# Substitutions in a minibinder against a GYD domain-containing protein

The target is a GYD domain-containing protein from Pseudomonadota.

Target sequence: MALYMTKIKYTADAIKDIAESGSNREEVVRALIEKCGGTLVNFYGMIGQDHHIILITEFDQLSDYMGMVMSGAVGGAVADWKTIQLYTSGDMMSATETYRASKGSYSPPPNN

Starting binder: SEELLRFVVKIFLDIVEAQFKANGEMDRSEEELIAIGEDKARQVVKFLPDEAMEKLGKSREELFEVLKRDLREFIRELKAQ

Modelled complex:
Amino acid sequence: MALYMTKIKYTADAIKDIAESGSNREEVVRALIEKCGGTLVNFYGMIGQDHHIILITEFDQLSDYMGMVMSGAVGGAVADWKTIQLYTSGDMMSATETYRASKGSYSPPPNN
Amino acid sequence: SEELLRFVVKIFLDIVEAQFKANGEMDRSEEELIAIGEDKARQVVKFLPDEAMEKLGKSREELFEVLKRDLREFIRELKAQ
Repeated sequence: MALYMTKIKYTADAIKDIAESGSNREEVVRALIEKCGGTLVNFYGMIGQDHHIILITEFDQLSDYMGMVMSGAVGGAVADWKTIQLYTSGDMMSATETYRASKGSYSPPPNN
Repeated sequence: SEELLRFVVKIFLDIVEAQFKANGEMDRSEEELIAIGEDKARQVVKFLPDEAMEKLGKSREELFEVLKRDLREFIRELKAQ
């Protein structure tokens, strides 16, 4: 299970279509994500940013997330798409355990 | 890997074909469909995350050339029917 934050910028035409139709973008996006095998954790709009929407999603496999990316890209409403992998506080704690177990094992390159 | 590349190509072509049908575009010329599909390939290549590109072992330019080539063959076959 992997967490992704996705920043989406809509095209100007897509924004106009959403404004005129009153489309519930969260439910449309939720349906796509579920069809790709993922889960929509959060959907938010951003104020004063270049990108309009943040999604937090959960997928079992990168390939399922790639299916979502390709669907969004082919659909034509997205002007830009940024992916940011996330880690949990549990992942952070696991990383600190690894650090403590391995510290002093690294041999840095010689300064000569 | 080759397996991940075959997955990417297959899903891309399936989604593009579904979009052509949904938009009523199947009657367009071969040249028009190639132009539309290449724009979609460009977006896919742009939007795929770096982790995916690393696992594919390809630059974005290399992937775009693969998608463009396979798309053109697919459309040729589609219009030949």

All structures and binding effects here come from computation, and none has been measured.

1. What happens if the starting binder, our first baseline, takes Lys40Arg and Val44Asp in helix 2? Computed binding goes down sharply. Lys40 had hydrogen-bonded to the backbone of target Val74, and Val44 lay against target Met70 and Ala73; now no reliable pose emerges. Burying a charged aspartate is a likely cost, though arginine may contribute.

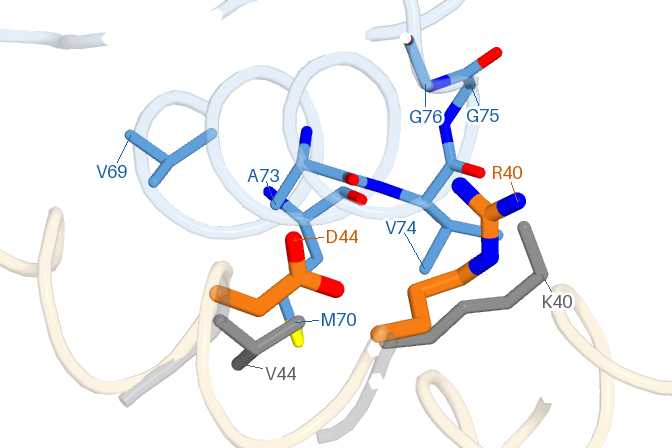
Val44Asp and Lys40Arg are overlaid on the baseline pose near target Met70, Ala73 and Val74, with old side chains gray, new ones orange and target residues blue. In every panel, a dashed line is a polar contact in that particular model; the discussion ignores those that don't recur across predictions.

2. How about Gln19Asn in helix 1 with Lys46Tyr in helix 2? The pair is predicted to be very damaging. Gln19 had touched target Val74, while Lys46 only grazed target Ala79 and Asp80. These modest contacts do not explain why the variant cannot be placed with confidence.

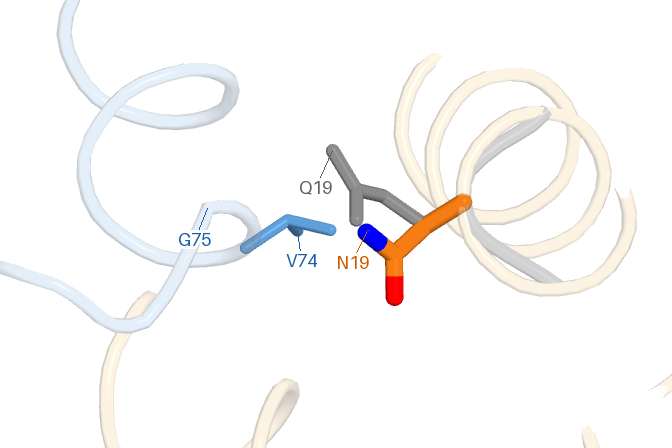
Gln19Asn is overlaid on the baseline pose beside target Val74 and Gly75.

3. What do you expect from Phe7Lys in helix 1 and Glu65Gln in helix 4? Computed binding goes up, and this becomes the baseline. Phe7 rested on target Ser63, whereas lysine just brushes target Gln61 and Ser63, and binder Val8 gains contact with target Met70. Lysine may suit this polar edge better. Position 65 makes no steady contact in either form, but its lost charge could also matter.

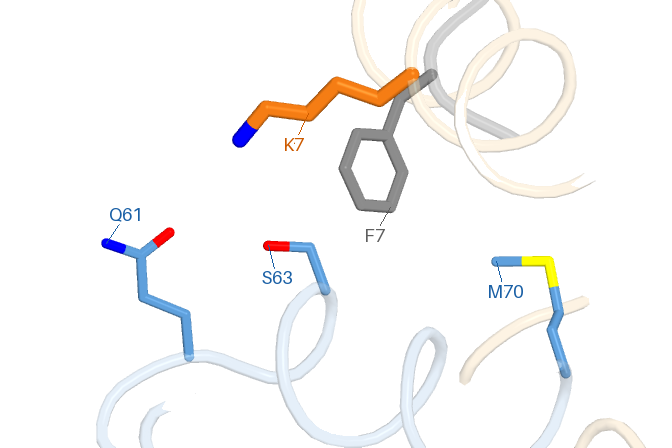
Phe7Lys is shown with target Gln61, Ser63 and Met70.

4. Suppose helix 1 gains a ring through Ile11Trp while helix 2 loses one through Phe47Ile: what follows? Computed binding goes down. The pose changes, with Trp11 reaching beyond target Met70 to Met66, Val69 and Trp81 and hydrogen-bonding to target Thr83. Phe47 had covered target Ala73 and Val78 through Trp81, but Ile47 meets target Ser63 instead. New contacts need not repay those given up.

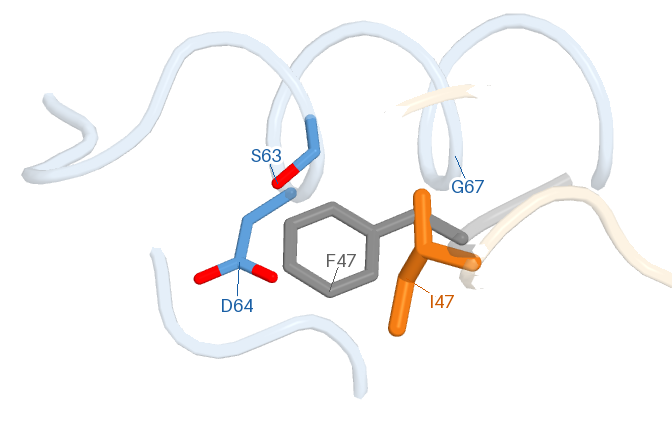
Phe47Ile appears near target Ser63, Asp64 and Gly67, with the old binder laid onto the new pose.

5. Where do Lys40Met and Phe47Trp take us? They are predicted to be damaging. Tryptophan covers the same patch as phenylalanine, but methionine touches target Val74 without lysine's hydrogen bond. Despite gains at target Met66 and Leu62, binder Phe12 and Val16 leave target Val74, and binder Val44 leaves target Ala73. The missing bond or the larger ring could be responsible.

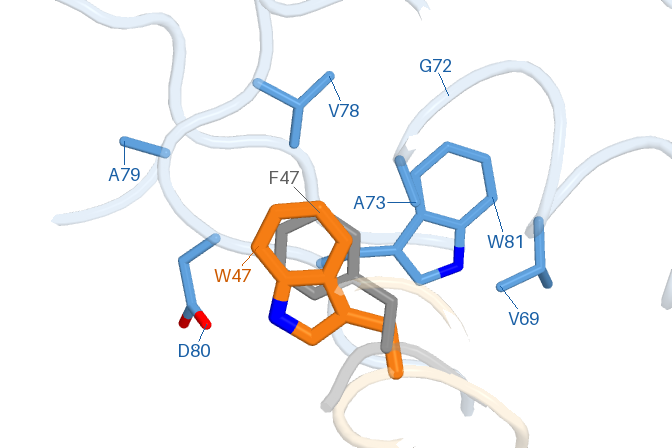
Phe47Trp is shown with target Ala73 and Val78 through Trp81.

6. And Ile11Gln together with Ala52Arg in helix 3? Computed binding goes down steeply. Ile11 had rested on target Met70 and Ala52 on target Met66, and no dependable pose remains. Both substitutions bring polar groups to methionines, which probably offer little in return for stripping away their water.

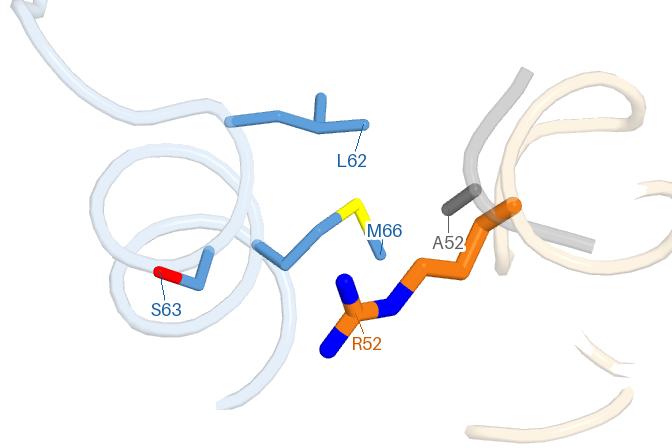
Ala52Arg is shown with target Leu62, Ser63 and Met66.

7. What if Ile11Val and Gln19Asn shorten two side chains in helix 1? This is predicted to be advantageous, and both join the baseline. Val11 retains the contact with target Met70, and Asn19 that with target Val74, so the contacts leave the gain unexplained. Gln19Asn also appeared in round 2, suggesting that the loss there involved Lys46Tyr or the different background.

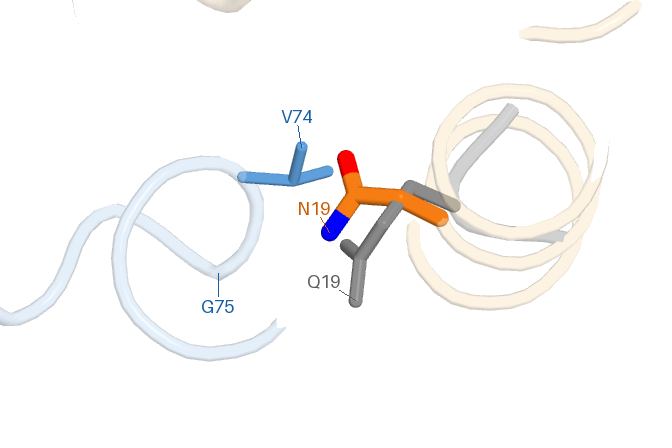
Gln19Asn is shown beside target Val74 and Gly75.

8. How much do Lys7Arg and Val44Ile matter? Computed binding goes down a long way. Position 7 still only skims the target. Ile44 keeps target Met70 but trades Ala73 for Val74, which binder Phe12 and Val16 no longer reach, while binder Leu4 picks up target Met66. The extra methyl group may disturb a close fit, although this round does not isolate it.

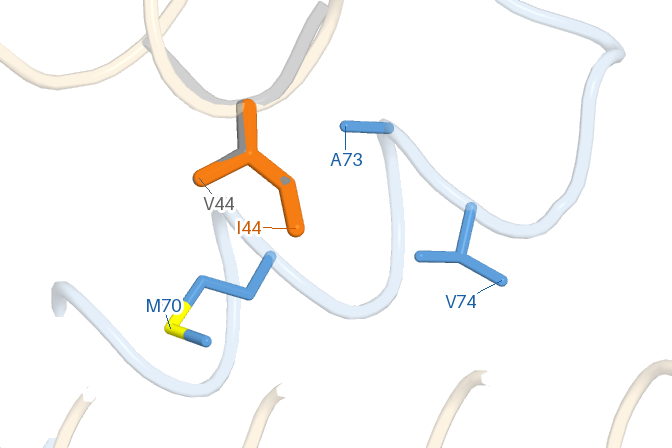
Val44Ile is shown with target Met70, Ala73 and Val74.

9. What comes of Ile15Tyr in helix 1 with Phe47Lys? The prediction is severely damaging, with no trustworthy pose. Ile15 had fitted against target Met70, Ser71 and Val74, where tyrosine may be too bulky. Lysine, meanwhile, lacks the flat face that Phe47 laid on the target's strand.

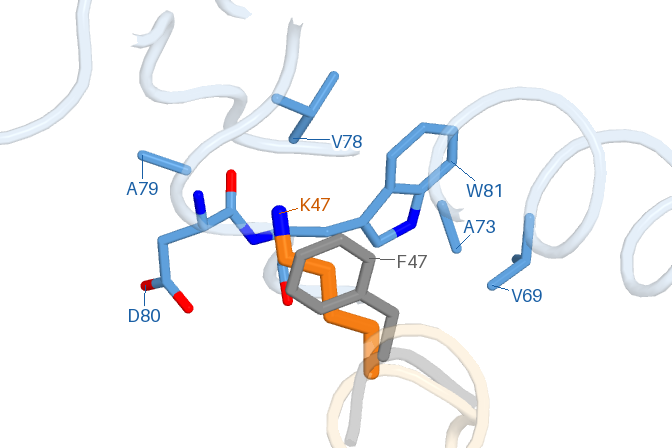
Phe47Lys is overlaid on the baseline pose near target Ala73 and Val78 through Trp81.

10. How does the binder fare with Lys40Trp and Ala52Phe? Computed binding goes down markedly. Trp40 adds target Gly75 to its Val74 contact, and Phe52 adds target Leu62 to Met66. Yet the backbone hydrogen bond disappears, and binder Val16 loses target Val74. The rings may hold the surfaces apart.

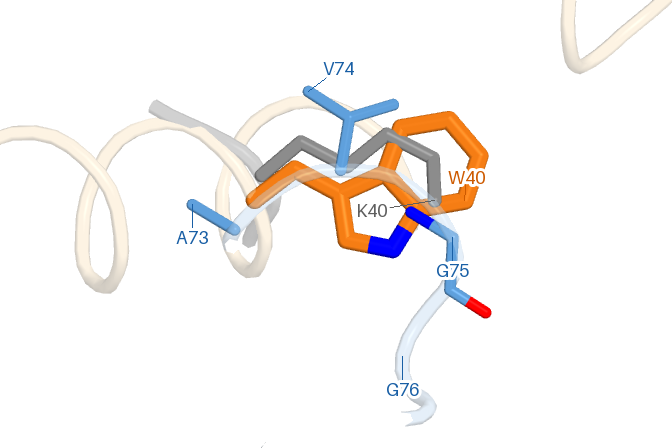
Lys40Trp is shown with target Ala73 through Gly76.

11. What about Val11Tyr and Asn19His? They are predicted to be tolerated, with binding about level, so the baseline stays. Tyr11 keeps target Met70 and adds Gly67, while His19 still meets target Val74. The target's glycine, having no side chain, may leave room for the ring.

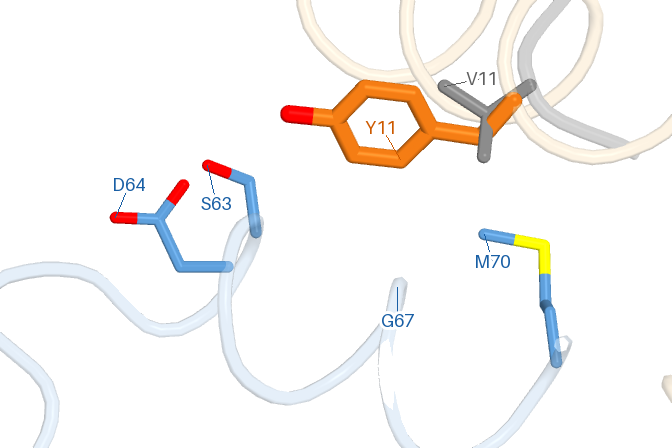
Val11Tyr is shown with target Ser63, Asp64, Gly67 and Met70.

12. Which way do Phe47Ser and Ala52Glu move things? Computed binding goes far down, and no convincing pose is found. Serine is probably too small for the target patch from Val78 to Trp81, and glutamate brings a charge to where alanine met target Met66.

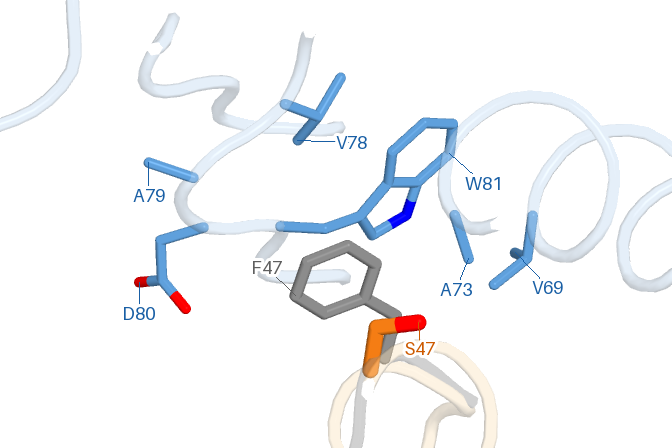
Phe47Ser is overlaid on the baseline pose near target Ala73 and Val78 through Trp81.

13. What is your guess for Phe47Tyr with Leu56Phe in helix 3? Together they are predicted to be highly damaging. Tyr47 stays on the patch and hydrogen-bonds to the backbone of target Ala79, and Phe56 presses on target Met66, which leucine only grazed. However, binder Gln43 and Val44 both lose target Ala73, perhaps because the added bulk shifts helix 2.

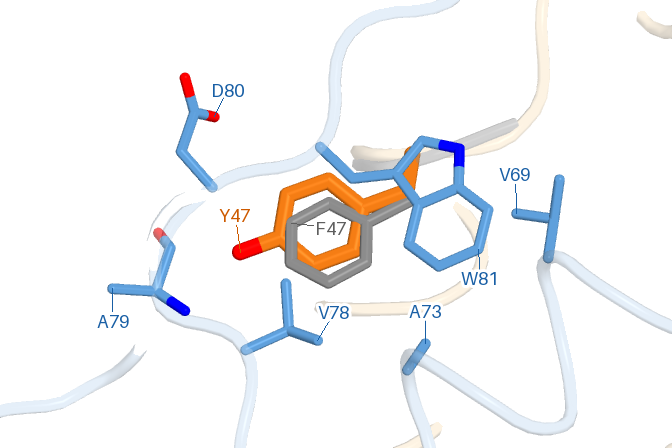
Phe47Tyr is shown with target Ala73, Ala79 and Trp81.

14. What results from Leu48Lys, in the loop after helix 2, and Glu51Asp in helix 3? Computed binding goes down heavily, leaving the pose uncertain. Leu48 had nestled against target Met66 and Val69, whereas Glu51 hardly reached target Leu62 and Gln85. A charge in leucine's hydrophobic site is thus the likelier cause.

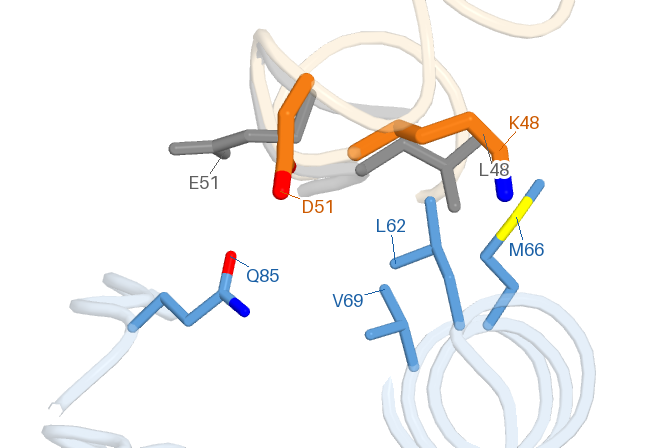
Leu48Lys and Glu51Asp are overlaid on the baseline pose near target Leu62, Met66, Val69 and Gln85.

15. How do Ile15Val and Lys40Met compare with the baseline? The combination is predicted to be damaging. Val15 keeps target Val74 but loses Met70 and Ser71, Met40 lacks the hydrogen bond, and binder Val16 parts from target Val74. This echoes round 5, though neither round tests Lys40Met alone.

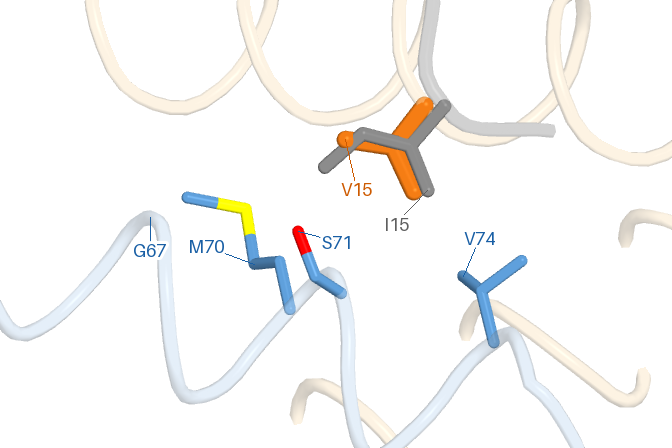
Ile15Val is shown with target Met70, Ser71 and Val74.

16. What if two amides turn hydrophobic, through Asn19Ile and, in helix 2, Gln43Met? Computed binding goes down greatly. Ile19 still touches target Val74 and Met43 target Ala73, and binder Lys46 gains a salt bridge to target Asp80. The contacts do not account for the decline.

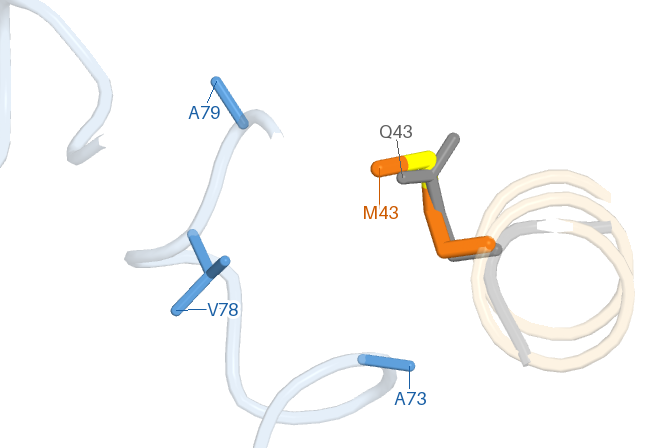
Gln43Met is shown with target Ala73, Val78 and Ala79.

The best design overall comes from round 7 and carries Phe7Lys, Ile11Val, Gln19Asn and Glu65Gln. Its computed binding is far above that of the start, and its interface is modelled with confidence.

Final binder: SEELLRKVVKVFLDIVEANFKANGEMDRSEEELIAIGEDKARQVVKFLPDEAMEKLGKSREELFQVLKRDLREFIRELKAQ

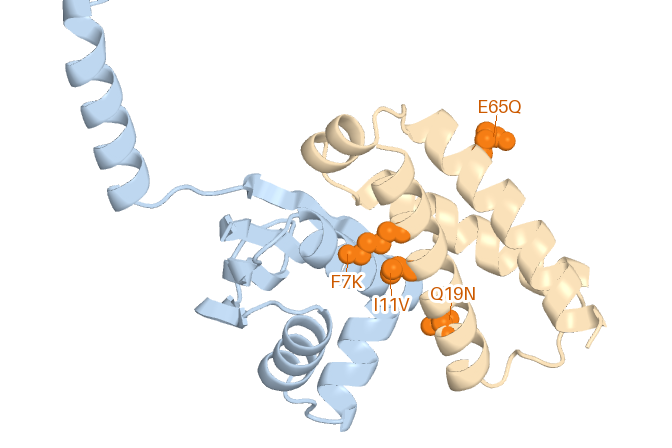
The whole final complex shows the target in pale blue and the binder in pale orange, with side chains that differ from the start as orange spheres.

So what does this target want? The predictions favor a close hydrophobic fit along its helix: binder Val8, Val11, Ile15 and Val44 on target Met70, binder Phe12, Ile15 and Val16 on target Val74, and binder Leu48 and a small Ala52 on target Met66. They also favor Phe47 against the target's strand, Lys40 bonding to the backbone of target Val74, and polar side chains at binder positions 7, 19 and 43.

Because substitutions came in pairs, these preferences are inferences. Binder position 11 appears to allow some variety in size, but every variant replacing Lys40 or Phe47 lowers computed binding. The predictions argue against charge at binder positions 44, 48 and 52, and against added bulk that costs existing contacts with target Ala73 and Val74.